Biochemist: What is the starting design, and how does it sit on its target?

The target is a GNAT family acetyltransferase from Oscillospiraceae: MFDMQKLVYFTEGNRFAGSHSEGGGLIRYRVEPDRENEKLLAWCWHEDLCFERAKEKSEESFPLTQEGLDALVLWLQERFEEHT

The starting design is a 94-residue minibinder: GENNEDDYIELYIKSLGNGMIELEVHTDNKKLQKAFVKVMKGYGAKNIEEEEHEYRATAEISQSTFEKLLEEARAKGMTFDEYMEMLIRKAANQ

The two are predicted to dock like this:
């Protein structure tokens, strides 16, 4: 399972960055709340580099809701499976 | 040759299971890398690793220590990342 914080972590204004590795594959990800627009902003990439240095990032947005957070996790899983 | 990349800090958080959390810092400044290690030692972190030719370091803390850091951040009106950055930058200037 991908590491992810609970919804309240983001509604409090925190951002989260994590990674998942499996079978020689890697995904790194960053999630930020946009509380003004009620969104979760997400990026992911497969390079063993931090957000600042990674050159090929996918990005997507989701509602700042439990359903949006669940969809975000699923999106990360799909990005990882497509790459590996 | 990388003067335009100085002074950033990025934190990565990974649950290791068994009640342990791995914090990983990426930075373009070796002083900030060393400062992260100093801060983590002060919180009783274990398995601290530094990459001498890379700008990253990792440390393992307990879930309870992670929750303590979250609570300290909340008490100061900061996000976790802001609080950790403050601690690291403070340690780098000492």
């Amino acid at each position: 399972m991908f590491d992810m914080q609970k919804l309240v972590y983001f509604t409090e204004g925190n951002r989260f960055a994590g990674s998942h590795s499996e079978g020689g594959g890697l995904i790194r990800y960053r999630v930020e709340p946009d509380r003004e627009n009620e969104k979760l902003l997400a990026w992911c990439w497969h390079e063993d580099l931090c957000f600042e240095r990674a050159k090929e990032k996918s990005e997507e947005s989701f509602p700042l809701t439990q359903e949006g957070l669940d969809a975000l996790v699923l999106w990360l899983q799909e990005r990882f499976e497509e790459h590996t | 040759g990388e003067n335009n990349e100085d002074d950033y800090i990025e934190l990565y958080i990974k649950s290791l299971g068994n009640g342990m959390i791995e914090l990983e810092v990426h930075t373009d400044n070796k002083k900030l890398q060393k400062a992260f290690v100093k801060v983590m030692k002060g919180y009783g972190a274990k398995n601290i690793e530094e990459e001498e030719h890379e700008y990253r370091a990792t440390a393992e803390i307990s879930q309870s220590t992670f929750e303590k850091l979250l609570e300290e951040a909340r008490a100061k009106g900061m996000t976790f990342d802001e609080y950790m950055e403050m601690l690291i930058r403070k340690a780098a200037n000492q």

Structural biologist: The binder's first strand lies against the target's, with binder Ile13 and target Ala17 hydrogen-bonded backbone to backbone. Binder Tyr8, Glu10, Tyr12 and His26 gather around target Cys50. Binder Glu24, Arg56, Arg74 and Asp81 form salt bridges to target Arg28, Asp48, Glu12 and Arg15, respectively. All structures and binding effects here are computed predictions, not measurements.

Biochemist: Binder Arg74 pairs with target Glu12, and Phe80's backbone bonds to target Asn14. If the design acquires R74E+F80L, which way would binding move?

Structural biologist: Downward, by prediction, with no reliable placement of the binder. Facing Glu12 with another acid could be responsible, but Leu80 may contribute.

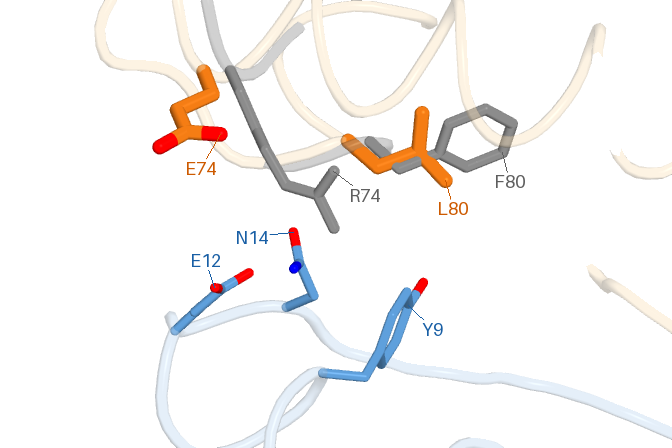
R74E+F80L near target Tyr9, Glu12 and Asn14, with old side chains gray, new ones orange and target residues blue. These views use one predicted model apiece and draw its polar contacts as dashes; some don't hold up in repeat predictions, and the text doesn't count them.

Biochemist: Binder His26 rests against target Cys50. Tell me whether H26W affects binding.

Structural biologist: It seems to: predicted binding improves, making this the running best. Trp26 covers target Leu49 as well as Cys50, so its larger ring probably buries more nonpolar surface. Binder Glu54 also gains a backbone hydrogen bond to target Arg53.

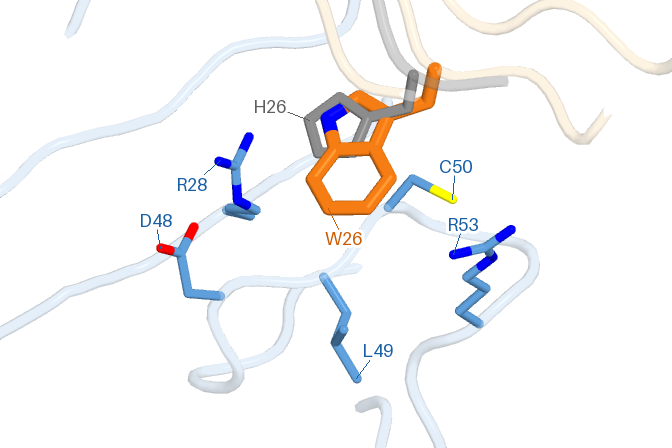
H26W beside target Leu49 and Cys50.

Biochemist: What happens to affinity with E2M+I9T+E24R? Binder Glu2 has no lasting contact, Ile9 grazes target Arg15, and Glu24 pairs with target Arg28.

Structural biologist: Predicted affinity falls sharply, and the docking becomes uncertain. Arginine facing Arg28 plausibly turns attraction into repulsion, though the mutations aren't separated.

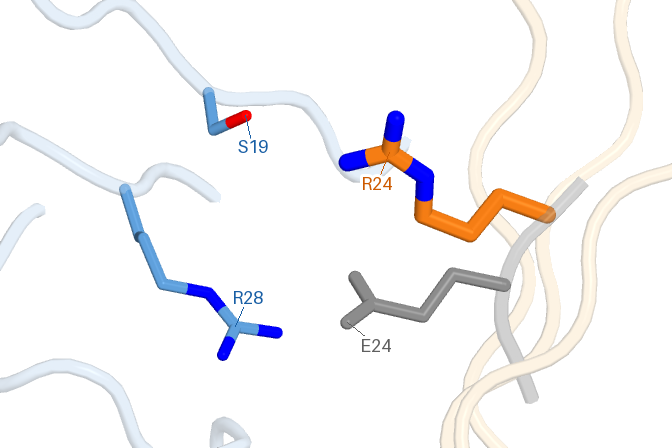
E24R with target Ser19 and Arg28.

Biochemist: Is complex formation favoured by Y8F+E24D+F66E? Binder Tyr8 lies against target Cys50 and Glu52 and hydrogen-bonds to Arg53. Glu24 holds its salt bridge, and Phe66 brushes target Gln5.

Structural biologist: Strongly disfavoured in the prediction, with no dependable arrangement. The shorter Asp24 might not reach Arg28, or a charge at 66 might unsettle the binder's second helix.

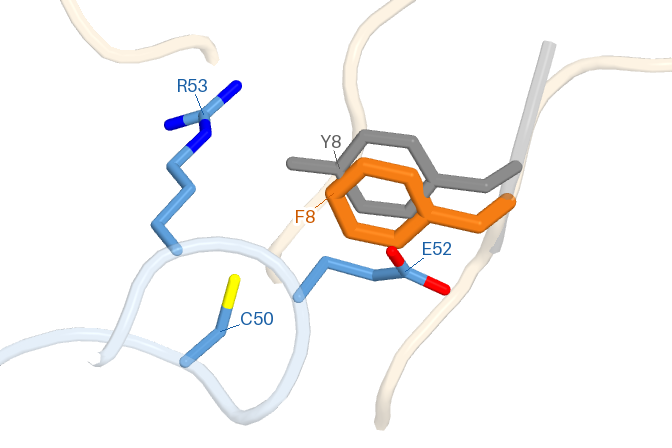
Y8F near target Cys50, Glu52 and Arg53.

Biochemist: Suppose the running best acquires Y8F+S15N, where binder Ser15 has a backbone hydrogen bond to target Asp3. Where would binding go?

Structural biologist: Upward, the prediction says, and both mutations are kept. Phe8 loses the bond to Arg53 but retains its packing, Asn15 keeps the backbone bond, and binder Thr27 gains one to Arg53. The hydroxyl looks dispensable, which points to E24D or F66E in the previous mutant.

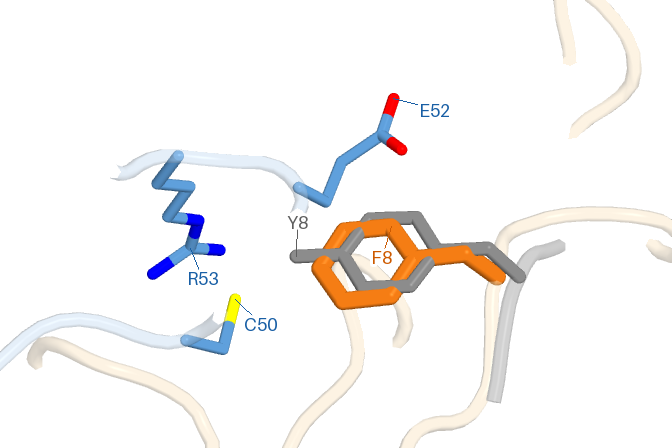
Y8F against target Cys50, Glu52 and Arg53.

Biochemist: Binder Trp26 covers target Leu49 and Cys50. Does reverting it with W26H affect binding?

Structural biologist: It doesn't appear to; predicted binding is about level, and Trp26 stays. His26 contacts only Cys50, while binder Arg56 gains a bond to target Asp48's backbone. Tryptophan's earlier advantage may depend on the surrounding sequence.

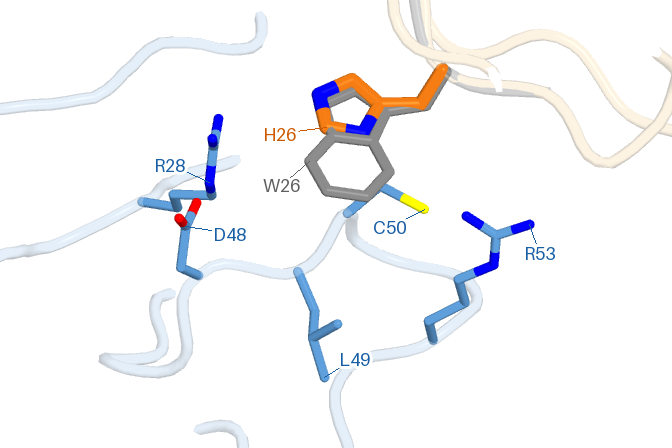
W26H beside target Leu49 and Cys50.

Biochemist: What does E24V+N29S+K31E do to affinity? Of these binder residues, only Glu24 engages the target, at Arg28.

Structural biologist: Predicted affinity falls. None of the replacements holds a contact, and binder Thr27 and Glu54 lose their bonds to target Arg53, although Phe8 and Glu10 add packing. The missing salt bridge is the likeliest cause.

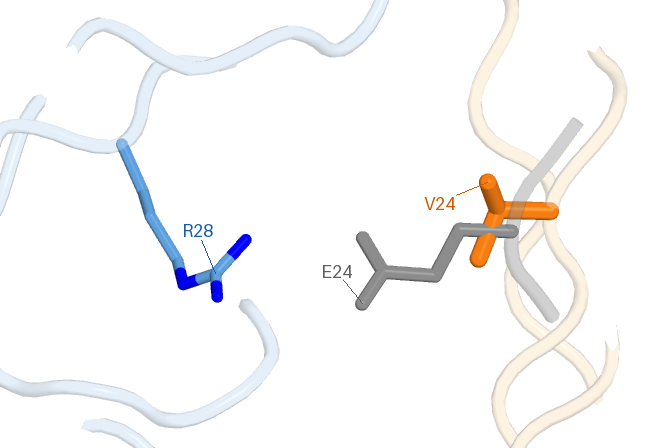
E24V with target Arg28.

Biochemist: Binder Phe8 lies against target Cys50 and Glu52, while Arg74 and Asp81 pair with target Glu12 and Arg15. Does F8W+R74Y+D81E favour the complex?

Structural biologist: It is heavily disfavoured, as modelled. Trp8 adds contact with target Arg53, though binder Thr27 loses its bond there, and Glu81 keeps its salt bridge. Tyr74 hydrogen-bonds to target Glu12 and Asn14, perhaps a poor substitute for a charge pair.

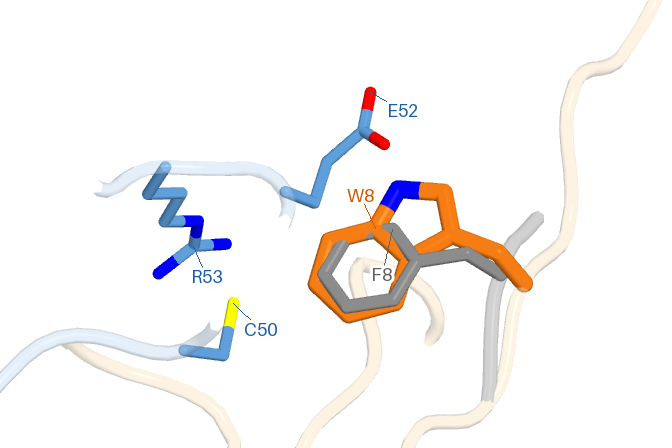
F8W near target Cys50, Glu52 and Arg53.

Biochemist: Binder Glu49, Tyr55 and Glu67 have no persistent target contacts. Which way would E49V+Y55E+E67D move binding?

Structural biologist: Upward, by prediction, and all three carry forward. Only Glu55 reaches the target, forming a salt bridge with Arg53 that may explain the gain. Binder Phe8 now also meets Arg53 and Arg56 bonds to target Asp48's backbone, while the Thr27 and Glu54 bonds and Asp81's salt bridge disappear.

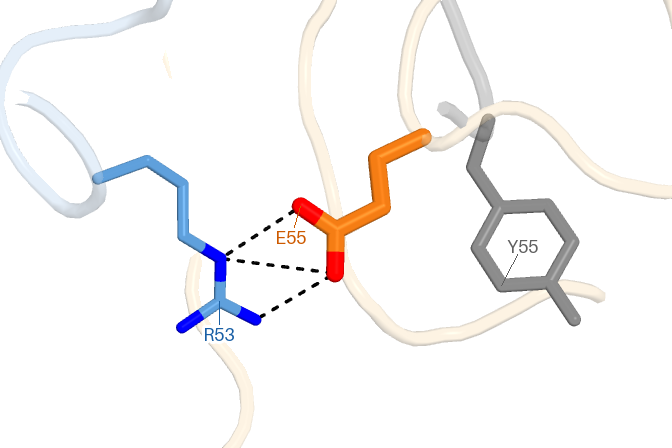
Y55E with target Arg53.

Biochemist: Tell me whether E10S+F66A matters. Binder Glu10 lies against target Cys50 and Phe51 and bonds to the backbone of Phe51 and Glu52, despite Glu52's like charge. Phe66 skims target Gln5.

Structural biologist: It seems to: modelled binding weakens greatly. Ser10 touches Cys50 and hydrogen-bonds to Glu52 but probably cannot span to Phe51. Ala66 makes no contact. Binder Lys14 gains a bond to target Ser21, while Asn15 and Phe80 lose their backbone bonds.

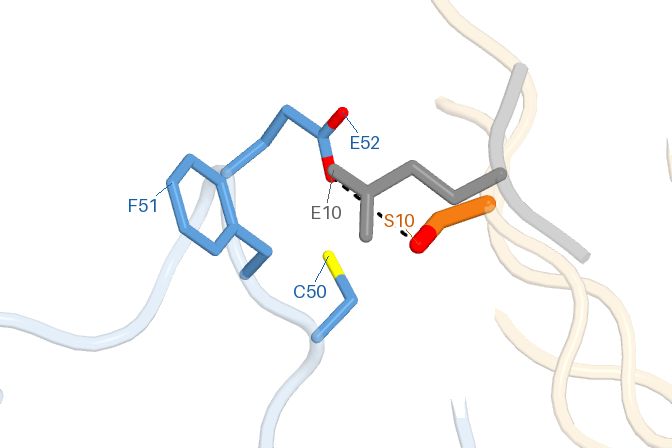
E10S near target Cys50, Phe51 and Glu52.

Biochemist: What happens to affinity when that same Glu10 changes alone, as E10Y?

Structural biologist: Predicted affinity drops steeply. Tyr10 lies against target Cys50, Phe51 and Glu52 and hydrogen-bonds to Glu52, but the paired backbone bonds are gone. Glutamate's carboxylate probably suits the backbone NH groups at the start of that target helix, and extra packing doesn't compensate.

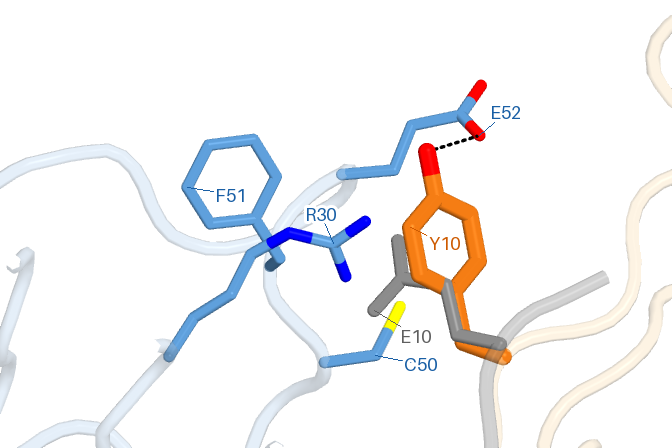
E10Y near target Cys50, Phe51 and Glu52.

Biochemist: Binder Tyr12 nestles against target Ala17, Gly18, Trp45 and Cys50 and bonds to Phe51's backbone. Glu55 pairs with target Arg53, and Arg56 with target Asp48. Is association favoured by Y12W+E55R+R56S?

Structural biologist: Strongly disfavoured, according to the prediction. Trp12 adds contact with target Arg28 but loses the Phe51 bond, Arg55 only grazes Arg53, and Ser56 holds nothing. Binder Thr27, Asp28 and Glu54 engage Arg53 instead, apparently without offsetting those losses.

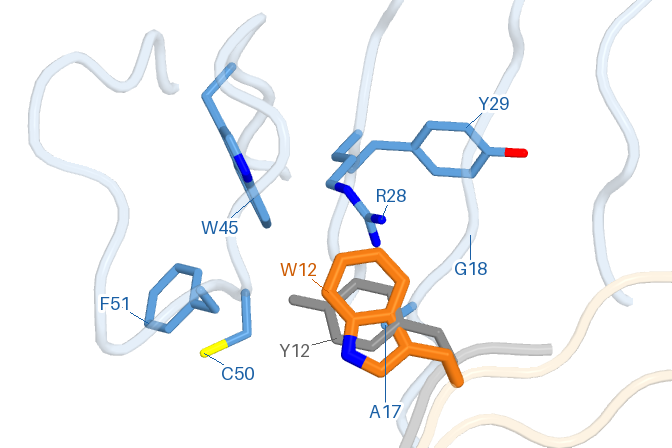
Y12W among target Ala17, Gly18, Arg28, Trp45 and Cys50.

Biochemist: Binder Leu11 brushes target Ala17, and Glu24 pairs with target Arg28. Where would L11N+E24K take binding?

Structural biologist: Far downward, as predicted, leaving the binder's position unresolved. Lys24 could repel Arg28, and a polar Asn11 might destabilize the binder's first strand.

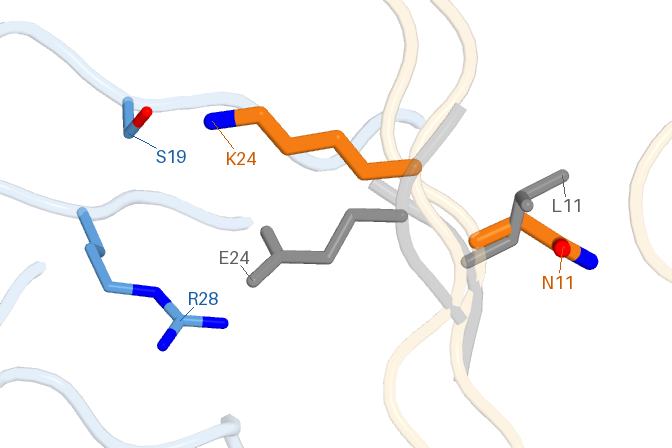
L11N+E24K with target Ser19 and Arg28.

Biochemist: Binder Arg56 grips target Asp48 by a salt bridge and a bond to its backbone, but sits near target Arg28's like charge. Does R56M affect binding?

Structural biologist: Apparently so: predicted binding weakens. Met56 makes no lasting contact, although binder Leu70 now meets target Tyr9. Holding Asp48 seems worth the nearby repulsion.

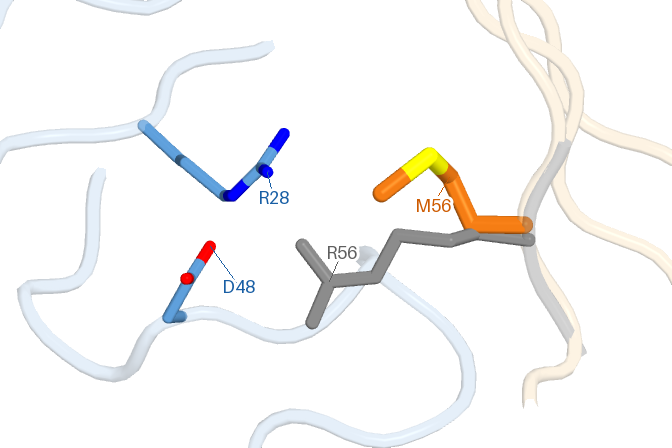
R56M with target Arg28 and Asp48.

Biochemist: What happens to affinity with F8N+Y12L+R56L? Binder Phe8 covers target Cys50, Glu52 and Arg53, Tyr12 lies against target Trp45, and Arg56 holds target Asp48.

Structural biologist: Computed affinity falls a long way, and no trustworthy complex emerges. Two rings and a charge go together, so the blame can't be divided.

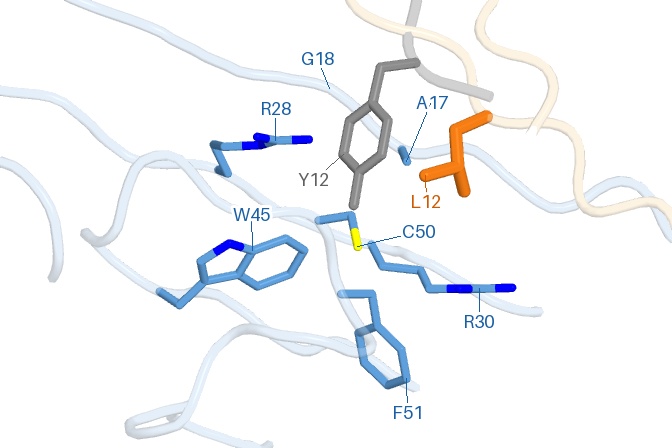
Y12L among target Gly18, Trp45, Cys50 and Phe51.

Biochemist: Binder Ile13 rests on target Phe16 and pairs its backbone with Ala17. Is complex formation favoured or disfavoured by I13S?

Structural biologist: Neither; the prediction is about unchanged, and Ile13 stays. Ser13 loses the Phe16 contact but keeps the backbone bond, and binder Leu70 meets target Tyr9. Strand pairing probably matters more here than the side chain.

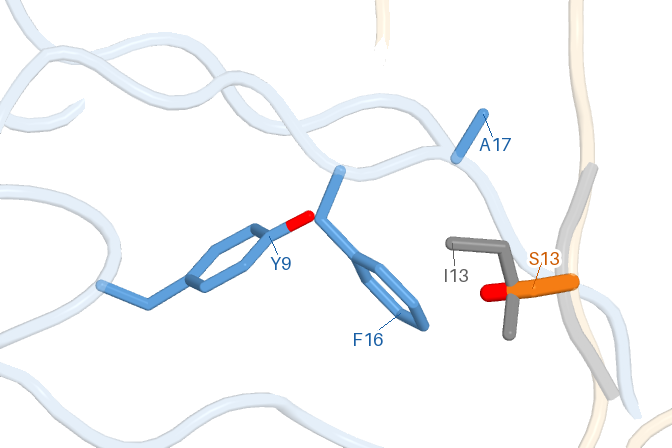
I13S beside target Phe16 and Ala17.

Biochemist: Suppose we introduce Y12M+K14D+E24P. Binder Tyr12 bonds to target Phe51, Lys14 skims target Asp3, Ser19 and Ser21, and Glu24 pairs with target Arg28. Which way does binding go?

Structural biologist: Sharply downward, by prediction, with no settled binding mode. Both the hydroxyl and the salt bridge are removed, and proline may distort the binder's second strand.

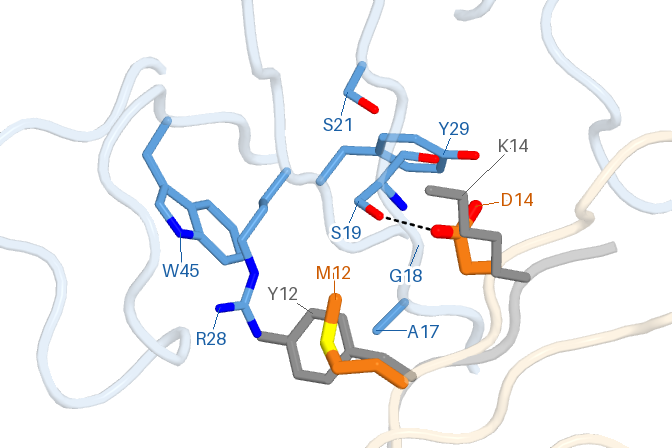
Y12M+K14D near target Gly18, Ser19, Ser21 and Trp45.

Biochemist: Binder Asn18, Ala35 and Lys68 make no regular target contact. Tell me whether N18K+A35G+K68R affects binding.

Structural biologist: It seems to: predicted binding improves, and this becomes the running best. The new residues don't engage the target either, so contacts don't explain the gain.

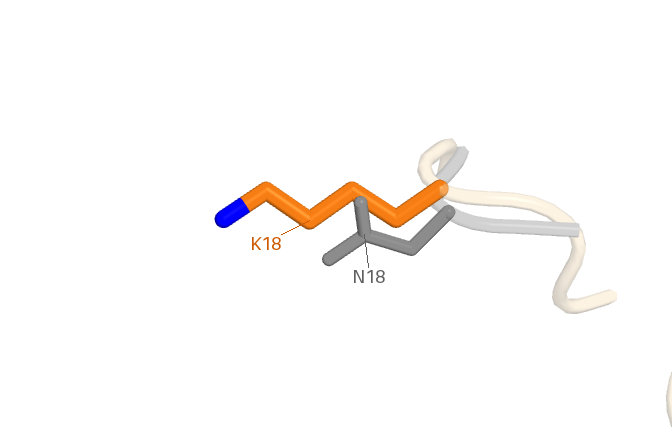
N18K, with no target residue close enough to be drawn.

Biochemist: What does E10M+Y12I+D28E do to affinity? Binder Glu10 and Tyr12 both bond to target Phe51's backbone, and Asp28 grazes target Arg53.

Structural biologist: Predicted affinity falls steeply. Met10 and Ile12 keep some packing, but neither side chain can hydrogen-bond like the originals, and Ile12 misses target Ala17 and Trp45. Those losses probably outweigh binder Glu28's new salt bridge to Arg53 and Ile13's added backbone bond to target Ser19.

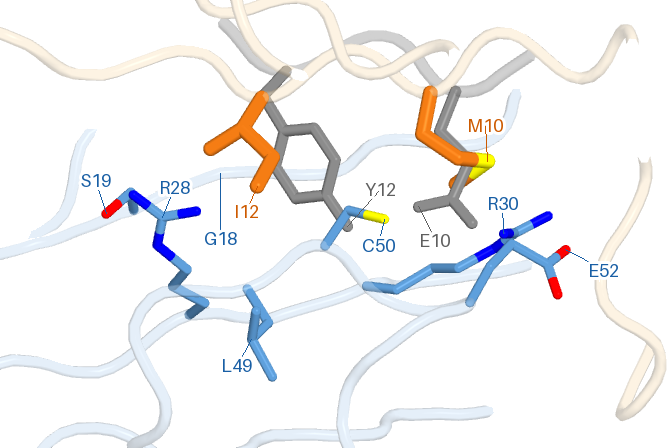
E10M+Y12I near target Gly18, Arg28, Cys50 and Glu52.

Biochemist: Which design is best overall?

Structural biologist: The one carrying Y8F+S15N+N18K+H26W+A35G+E49V+Y55E+E67D+K68R, predicted to bind far better than the start, with a confidently modelled interface.

Its sequence is: GENNEDDFIELYIKNLGKGMIELEVWTDNKKLQKGFVKVMKGYGAKNIVEEEHEERATAEISQSTFDRLLEEARAKGMTFDEYMEMLIRKAANQ

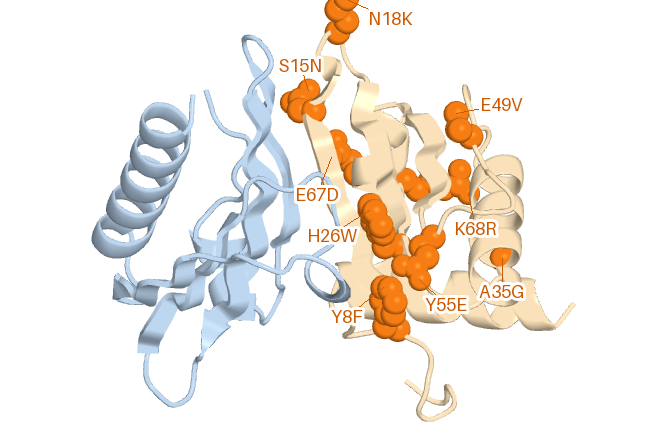
The whole final complex, with the target pale blue, the binder pale orange and side chains that differ from the start as orange spheres.

Biochemist: So what does this target want from a binder?

Structural biologist: The predictions favour binder Glu10 and Tyr12 bonding to the target backbone around Phe51, with strand pairing from binder position 13 to target Ala17. They favour rings around target Cys50: phenylalanine suffices at binder position 8, and tryptophan helps at 26, though not in every background. They also favour complementary charges, with binder Glu24, Glu55, Arg56 and Arg74 facing target Arg28, Arg53, Asp48 and Glu12.

They argue against trading those hydrogen bonds for bulk, or removing or reversing those charges. The evidence is firmest for Glu10 and Arg56, each changed alone. Every mutant altering Tyr12, Glu24 or Arg74 also fares worse in the predictions, but always with other mutations alongside.